Student: The target is an RNA-binding S4 domain-containing protein from Bacillota, and the binder is an antibody Fv.

Target sequence: MNTVMIGIKTDFIKLDQFLKFAGIAESGSYAKMMILDGTVSVNGQICTQRGKKLYSDDIVEIEDYDEIFKVTKEEE

Starting design: VH: QVQLVQSGAEVKKPGSSVKVSCKASGYDFDNGLISWVRQAPGQGLEWIGGIILITDKINYNAKFQGRVTITVDKSTTTAYMELSSLRSEDTAVYFCARLLEDPDKPPMWVWGQGTTVTVSS VL: DIQMTQSPSSLSASVGDRVTITCKASQSVGYFLAWYQQKPGKAPKFLIYAISLRASGVPDRFSGSGSGTDFTLTISSLQPEDFATYFCQQSKGLRYTFGQGTKLEIK

The two are predicted to dock like this:
């Protein structure tokens, strides 16, 4: 299990934006497809909402990925 | 109020089929997913399968693949689970459970009251 | 499939006791680890998710910990309403498996 830290400068990032920002999805259309197909989980629970807000310490996992993605907040 | 109301108890013979209904109310039916779980008497919980409500994508537990069919009727906001070729070991309480999603709230699971299915000759 | 093994199968404890229940996965499940509480004749209740996050309305005496394959549910000060059976659950790959359950009886 490999944890990849993804730092954000804002208070939150929406899930579909996060998948693009982290380089997981090449486009918004691909991010939408991943989410609506139920391949993405937030904090161990399937998430089908593109607009799910991710805050620091939230965990994103994708079906069949070995990596997990942890949202971190960049300090000042 | 978010509710899941399941159909009543059933007594079935081996080799027959059962179709359990799960009527959802109090929330947008296209939100989240519905999962089916059973519990044999004195036993633990066993996942059967589930359906993502906005896309109708279905996943089954491989143990039940070929014997189970999960469907939804969006006009009546009702999910169904049909299990065929029943055996005595299929005797259990069958639950539907619904994941409710919100962009800014923790996930919530709402459970139906359970449907007892008894398989005996 | 990923198998989940709970220990102990049952235990008795007194009000006020600290109780621990363990759950072992046959392979790593990441953060796909939840705990449910079930009282007799009732549907399960969502208790803990992502190893350590409490579901809505769950008292803070319930806590979860662990990583990899080994996980623990702790009740820090047992209350009479905590009499129930507890299940761990993994949800990796949209495939759900439950532990066999731990029955907690209050003396």
């Amino acid at each position: 299990m490999n944890t990849v830290m993804i730092g954000i400068k804002t208070d939150f990032i929406k899930l579909d934006q996060f998948l693009k920002f982290a380089g997981i999805a090449e486009s918004g259309s691909y991010a939408k497809m991943m989410i609506l197909d139920g391949t993405v989980s937030v904090n161990g629970q399937i998430c089908t909402q593109r607009g799910k807000k991710l805050y620091s310490d939230d965990i994103v996992e994708i079906e069949d990925y070995d990596e997990i993605f942890k949202v971190t907040k960049e300090e000042e | 109020q978010v509710q899941l109301v399941q159909s009543g108890a059933e007594v079935k013979k081996p080799g027959s089929s059962v179709k359990v209904s799960c009527k959802a109310s109090g929330y947008d039916f296209d939100n989240g997913l519905i999962s089916w779980v059973r519990q044999a008497p004195g036993q633990g919980l066993e996942w059967i399968g589930g359906i993502i409500l906005i896309t109708d994508k279905i996943n089954y537990n491989a143990k039940f693949q070929g014997r189970v069919t999960i469907t939804v009727d969006k006009s009546t906001t009702t999910a169904y689970m049909e299990l065929s070729s029943l055996r005595s070991e299929d005797t259990a309480v069958y639950f539907c459970a619904r994941l409710l999603e919100d962009p800014d709230k923790p996930p919530m699971w709402v459970w139906g009251q359970g449907t007892t299915v008894t398989v005996s000759s | 499939d990923i198998q989940m093994t709970q220990s102990p199968s049952s235990l008795s404890a007194s009000v006020g006791d600290r109780v621990t229940i363990t759950c072992k996965a046959s392979q790593s499940v990441g953060y796909f680890l939840a705990w449910y509480q079930q009282k007799p004749g009732k549907a399960p209740k969502f208790l803990i998710y992502a190893i350590s996050l409490r579901a809505s309305g769950v008292p803070d005496r319930f806590s979860g910990s662990g990583s990899g394959t080994d996980f623990t549910l702790t009740i820090s000060s047992l209350q009479p309403e905590d009499f129930a059976t507890y299940f761990c659950q993994q949800s990796k790959g949209l495939r759900y498996t439950f532990g066999q359950g731990t029955k907690l009886e209050i003396k």

How does the antibody sit on it?

Tutor: The structures and effects discussed here are a structural model's predictions, plausible but unverified by measurement. Numbering runs sequentially along each chain.

Heavy CDR3 follows the target loop from Gln45 to Lys53, while heavy CDR2 reaches target Leu36 and Asp37 on a helix. Heavy Ile52, heavy Leu99 and light Leu94 gather around target Ile46. Light CDR2 covers target Asn43, and light Tyr31 and Phe32 lie against the target's strands.

Student: Is heavy p.Thr55Asn predicted to bind less or more avidly than this parent sequence?

Tutor: Far less avidly. Heavy Thr55 rests against target Leu36 and hydrogen-bonds to its backbone. Asparagine can also donate a hydrogen bond, but has a different reach and no methyl group. The variant cannot be placed reliably, so the cause is uncertain.

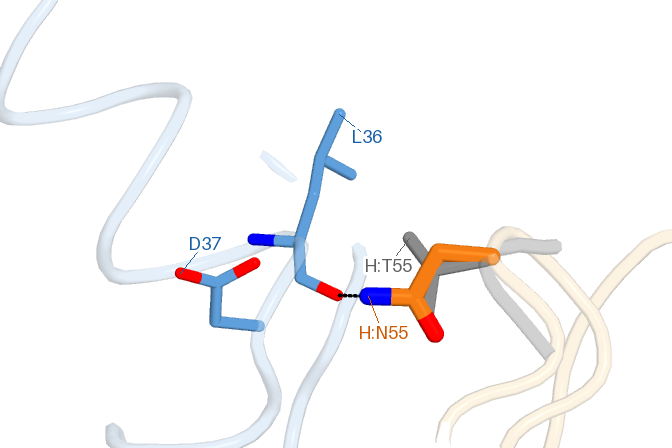
Heavy p.Thr55Asn beside target Leu36 and Asp37, with the old side chain gray, the new one orange and target residues blue. Dashes in these pictures mark polar contacts in a single prediction; the text counts only contacts that most of the models share.

Student: Claim: heavy p.Trp109Asn is a better predicted binder than the parent sequence. Agree or disagree?

Tutor: Disagree; it is far worse. Heavy Trp109, in CDR3, hydrogen-bonds to target Gln45. No dependable pose emerges with asparagine, which may be too short to make that bond or fill the indole's space.

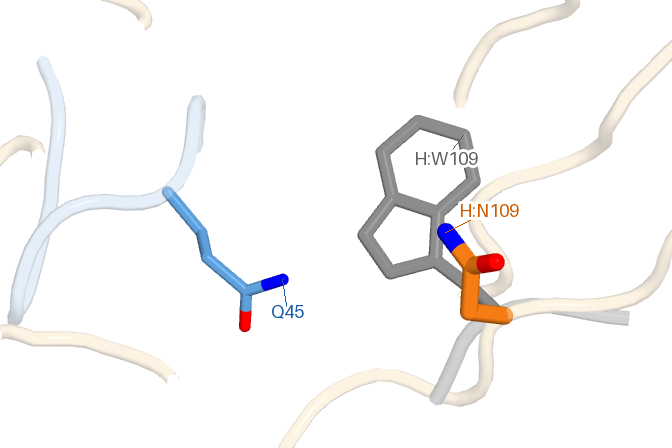
Heavy p.Trp109Asn beside target Gln45.

Student: Does light p.Leu53Val leave modelled binding unchanged?

Tutor: No, it goes down. Light Leu53, in CDR2, leans on target Asn43, whereas valine keeps no lasting contact, probably because it is shorter. The backbone of light Tyr31 also loses its hydrogen bond to target Glu61.

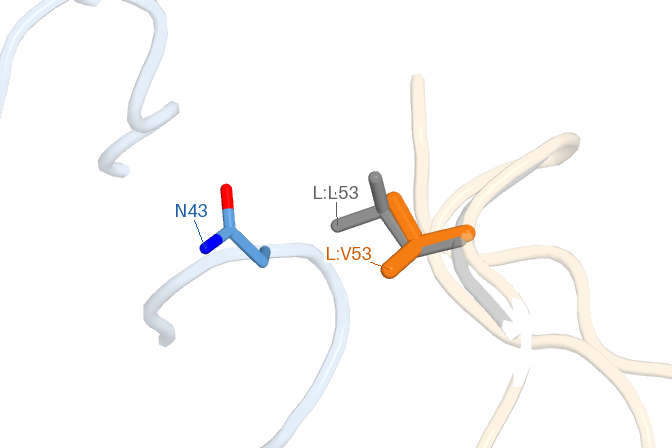
Light p.Leu53Val beside target Asn43.

Student: Should we expect heavy p.Asn31Glu to bind less or more avidly?

Tutor: Less avidly. Heavy Asn31, in CDR1, only grazes target Gln49, and glutamate hydrogen-bonds to it. That gain does not explain the decline, though stripping water from a carboxylate may cost more than the bond repays.

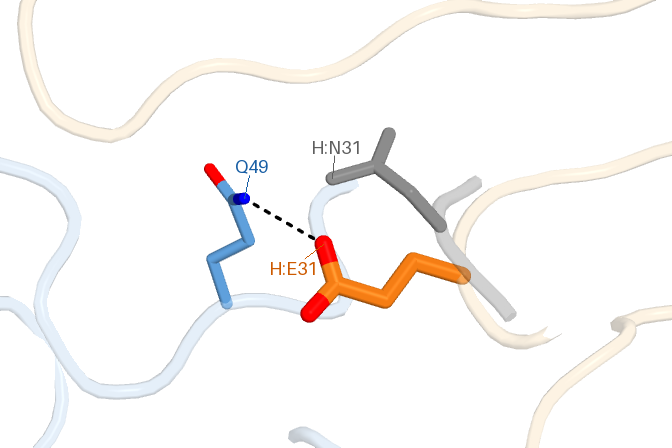
Heavy p.Asn31Glu beside target Gln49.

Student: Suppose I claim that light p.Ser91Asp improves predicted binding. Do you agree?

Tutor: I disagree; it is much worse. Light Ser91, in CDR3, hydrogen-bonds to the backbone of target Gly44, and the variant has no trustworthy placement. Aspartate is larger, charged and normally unable to donate a hydrogen bond, which could suit it poorly to a spot against backbone.

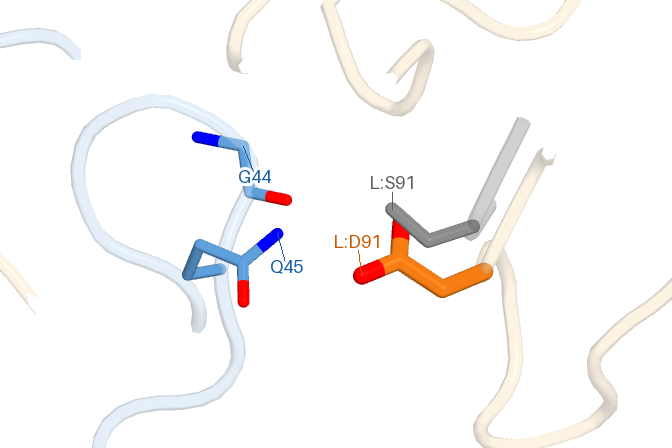
Light p.Ser91Asp beside target Gly44 and Gln45.

Student: Is computed binding the same after light p.Ala50Tyr?

Tutor: No, it falls sharply. Light Ala50, in CDR2, sets its methyl group against target Asn43. A phenol ring probably needs more room than is available, although the variant's pose is too uncertain to confirm that.

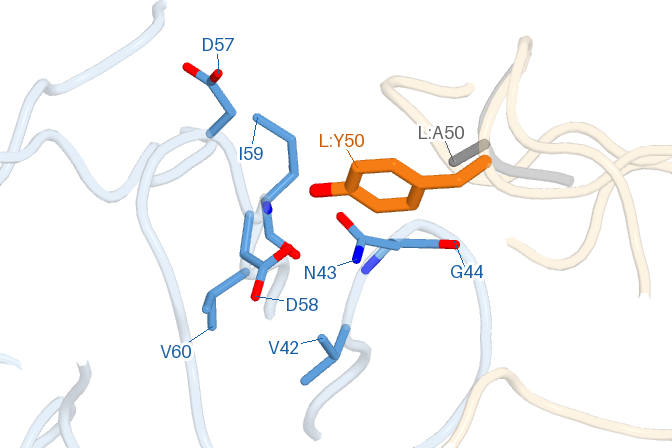
Light p.Ala50Tyr laid onto the parent's pose, near target Val42 to Gly44 and Asp57 to Val60.

Student: Does the model have heavy p.Lys105Tyr binding less or more avidly?

Tutor: Much less avidly. Heavy Lys105, in CDR3, hydrogen-bonds to target Lys52 through its own backbone. Tyrosine could in principle do likewise, yet no convincing complex forms, so that contact offers no explanation. Perhaps the loop changes shape.

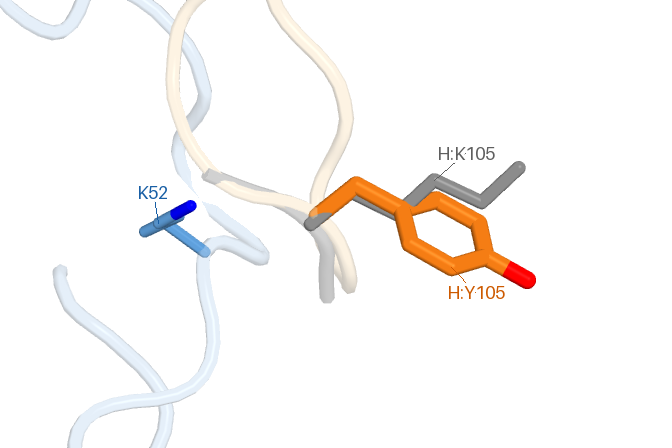
Heavy p.Lys105Tyr beside target Lys52.

Student: Claim: heavy p.Glu101Asn is predicted to bind better than the parent sequence. Agree or disagree?

Tutor: Agree, and this design becomes the parent sequence. Heavy Glu101, in CDR3, lies along target Cys47, Thr48 and Gln49, hydrogen-bonding to that threonine's side chain and backbone. Asparagine keeps those bonds and adds one to the backbone of target Ile46. An amide both donates and accepts, which likely suits exposed loop backbone. Elsewhere, heavy Lys57 gains a salt bridge to target Glu63, while heavy Pro103 loses its packing against target Gln49.

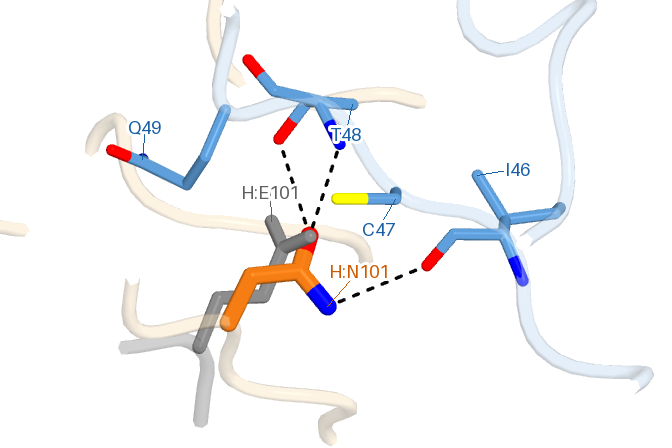
Heavy p.Glu101Asn beside target Ile46, Cys47, Thr48 and Gln49.

Student: Does light p.Gly30Ser leave predicted binding unchanged?

Tutor: Yes, roughly. Light Gly30, in CDR1, hardly reaches target Met1. Serine makes fuller contact, but touching a possibly mobile chain end may be worth little. Glycine stays.

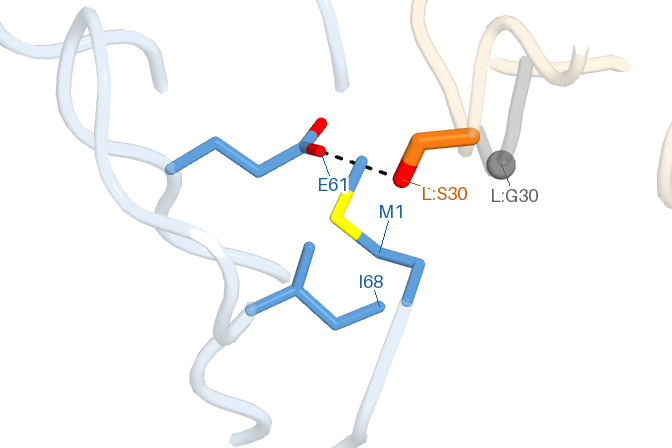
Light p.Gly30Ser beside target Met1, Glu61 and Ile68.

Student: Is heavy p.Ile54Leu expected to bind less or more avidly?

Tutor: About equally, so isoleucine stays. At this CDR2 position both isomers offer a similar hydrophobic surface to target Leu36. Heavy Leu99 picks up target Gln45, and light Phe32 trades target Ser41 for Met1 and Ile59, with no apparent net benefit.

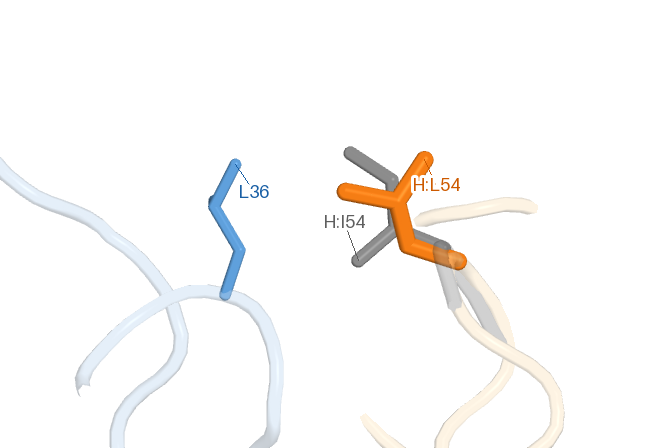
Heavy p.Ile54Leu beside target Leu36.

Student: Would you agree that heavy p.Leu99Asn makes a better modelled binder?

Tutor: No, a worse one. Heavy Leu99, in CDR3, presses against target Ile46; asparagine instead hydrogen-bonds to target Gln45. The polar bond seems a poor exchange for covering a hydrophobic side chain.

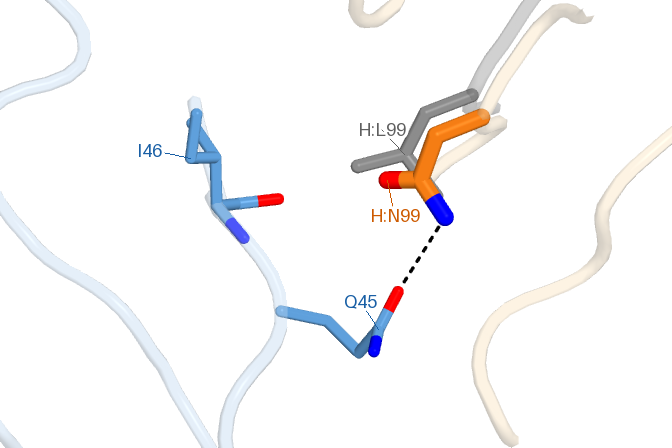
Heavy p.Leu99Asn beside target Gln45 and Ile46.

Student: On the current parent sequence, does heavy p.Thr55Asn leave computed binding unchanged?

Tutor: No, it goes up, and the replacement is carried forward. In this parent, heavy Thr55 touches target Leu36 and Asp37 without hydrogen-bonding to either. Asparagine bonds to the backbone of target Leu36 and to Asp37, although light Phe46 loses contact with target Gln45.

The same replacement fares far worse in the starting design, and the two parents differ only at heavy position 101. Possibly heavy Asn101 seats the antibody so that the new amide meets the helix favorably.

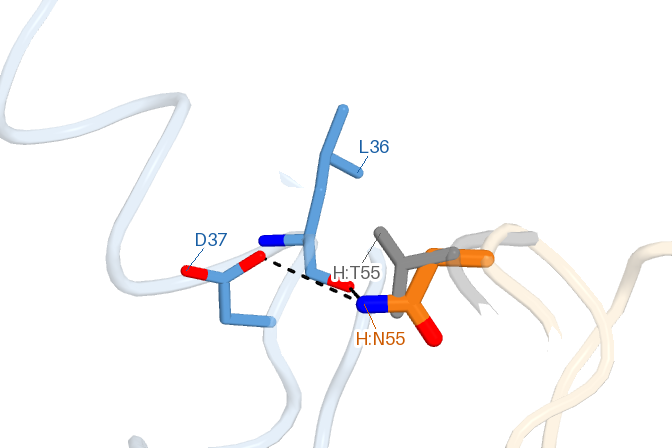
Heavy p.Thr55Asn beside target Leu36 and Asp37.

Student: Claim: heavy p.Asn31Ser improves predicted binding. Agree or disagree?

Tutor: Disagree; it is far worse. Heavy Asn31 skims target Gln49, and serine skims target Thr48 and Gln49. Such faint contacts do not account for so large a drop.

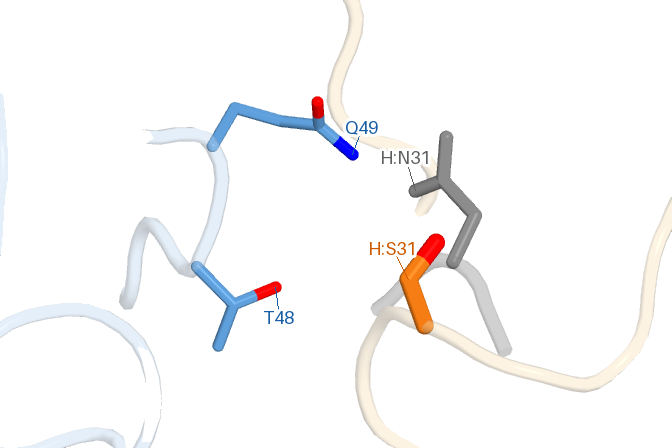
Heavy p.Asn31Ser beside target Thr48 and Gln49.

Student: Does modelled binding stay level with light p.Tyr96Trp?

Tutor: No, it rises greatly, giving a new parent sequence. Light Tyr96, in CDR3, just brushes target Ile46, and tryptophan has no consistent target contact. The benefit is presumably indirect, with the larger ring perhaps bracing neighboring loops.

Heavy Asn31 now settles against target Gln49, heavy Ile54 meets target Thr48, and heavy Asn101 hydrogen-bonds to target Lys52. In exchange, heavy Asn55 loses a hydrogen bond to target Asp37, and heavy Asn101 gives up its bond to target Thr48's backbone and its packing against target Gln49.

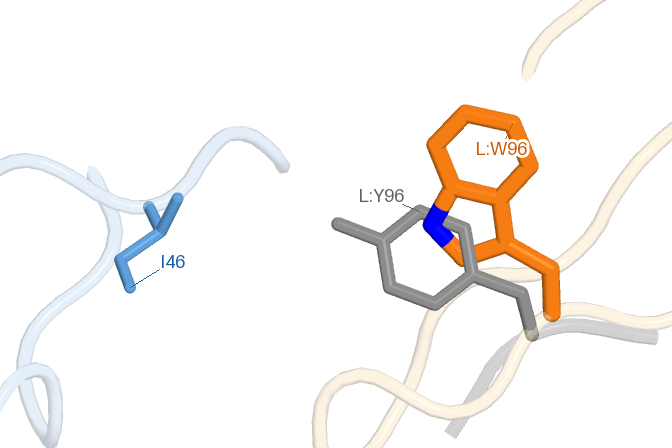
Light p.Tyr96Trp beside target Ile46.

Student: Is heavy p.Pro107Tyr predicted to bind less or more avidly than that parent?

Tutor: Far less avidly. Heavy Pro107, in CDR3, sits against target Gln45. Tyrosine keeps that contact, reaches target Val42 and hydrogen-bonds to its backbone. Other contacts form too, but heavy Asn101 slips from target Cys47 and heavy Pro103 from target Gly51. Proline's restraint on the loop may matter more than the additions.

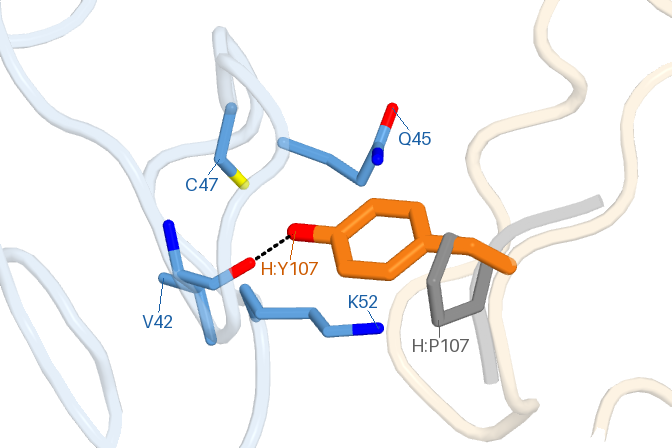
Heavy p.Pro107Tyr beside target Val42, Gln45, Cys47 and Lys52.

Student: Suppose I call heavy p.Asp104Trp a better computed binder. Do you agree?

Tutor: I disagree; it is worse. Both side chains lie against target Lys53 from CDR3, but tryptophan removes a negative charge that probably complements the lysine. Contacts also shift nearby: among other changes, heavy Ile52 gains target Gly38, while heavy Asn101 loses its bond to target Lys52.

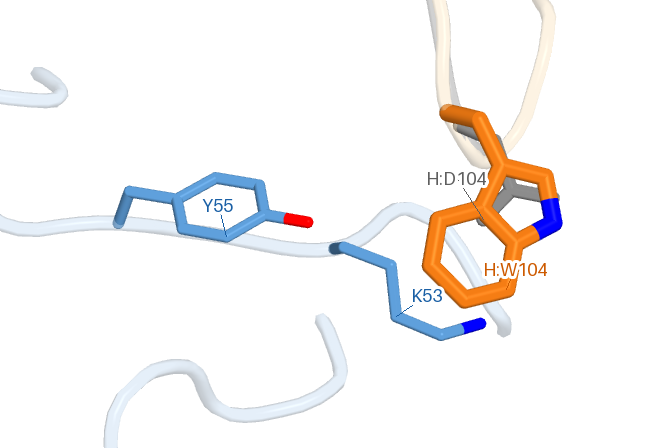
Heavy p.Asp104Trp beside target Lys53 and Tyr55.

Student: With the present parent sequence, does heavy p.Leu99Asn leave expected binding unchanged?

Tutor: No, it drops steeply. Heavy Leu99 here covers target Gln45 and Ile46, while asparagine offers only a hydrogen bond to the glutamine. Heavy Asn101 also trades its bond to target Lys52 for one to target Thr48's backbone. Both backgrounds suggest that heavy position 99 needs hydrophobic bulk.

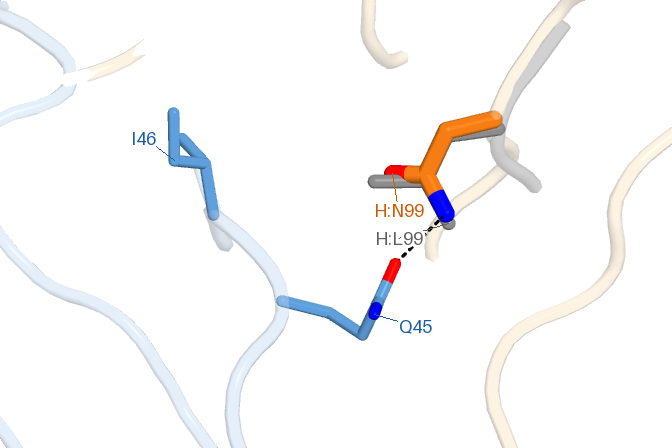
Heavy p.Leu99Asn beside target Gln45 and Ile46.

Student: Which design comes out best overall?

Tutor: The one carrying heavy p.Glu101Asn, heavy p.Thr55Asn and light p.Tyr96Trp. It is predicted to bind far better than the start, with a confidently modelled interface.

Its sequence: VH: QVQLVQSGAEVKKPGSSVKVSCKASGYDFDNGLISWVRQAPGQGLEWIGGIILINDKINYNAKFQGRVTITVDKSTTTAYMELSSLRSEDTAVYFCARLLNDPDKPPMWVWGQGTTVTVSS VL: DIQMTQSPSSLSASVGDRVTITCKASQSVGYFLAWYQQKPGKAPKFLIYAISLRASGVPDRFSGSGSGTDFTLTISSLQPEDFATYFCQQSKGLRWTFGQGTKLEIK

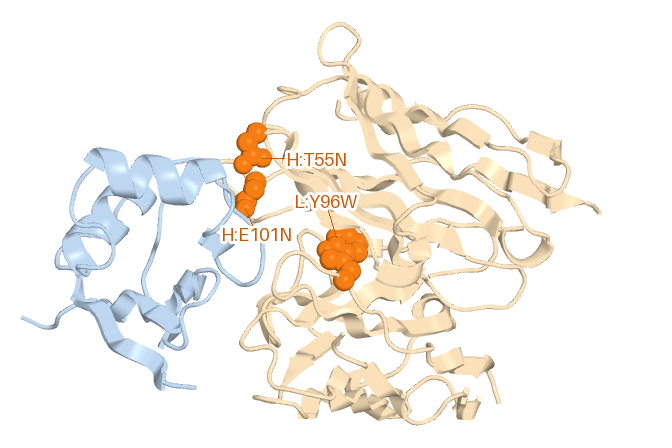
The whole final complex, with the target pale blue, the binder pale orange and side chains that differ from the start as orange spheres.

Student: What does this target want from a binder?

Tutor: The predictions favor hydrophobic cover for target Ile46, supplied by heavy Leu33, Ile52 and Leu99 and light Leu94. They favor amides that meet target backbone: heavy Asn101 at the loop and, once that is present, heavy Asn55 at the helix. Charges pair up as well, with heavy Lys57 at target Glu63 and heavy Asp104 beside target Lys53.

They also favor keeping heavy Pro107 and Trp109 at target Gln45, heavy Lys105 at target Lys52, and heavy Asn31 at target Gln49. On the light chain, small Ala50 and longer Leu53 suit target Asn43, aromatic Tyr31 and Phe32 cover the strands, and Trp96 seems to support the site indirectly.

They disfavor bulk at light position 50, acids at light 91 or heavy 31, and asparagine at heavy 99. An added hydrogen bond alone is a poor guide to predicted binding, and a replacement's value can depend on the sequence around it.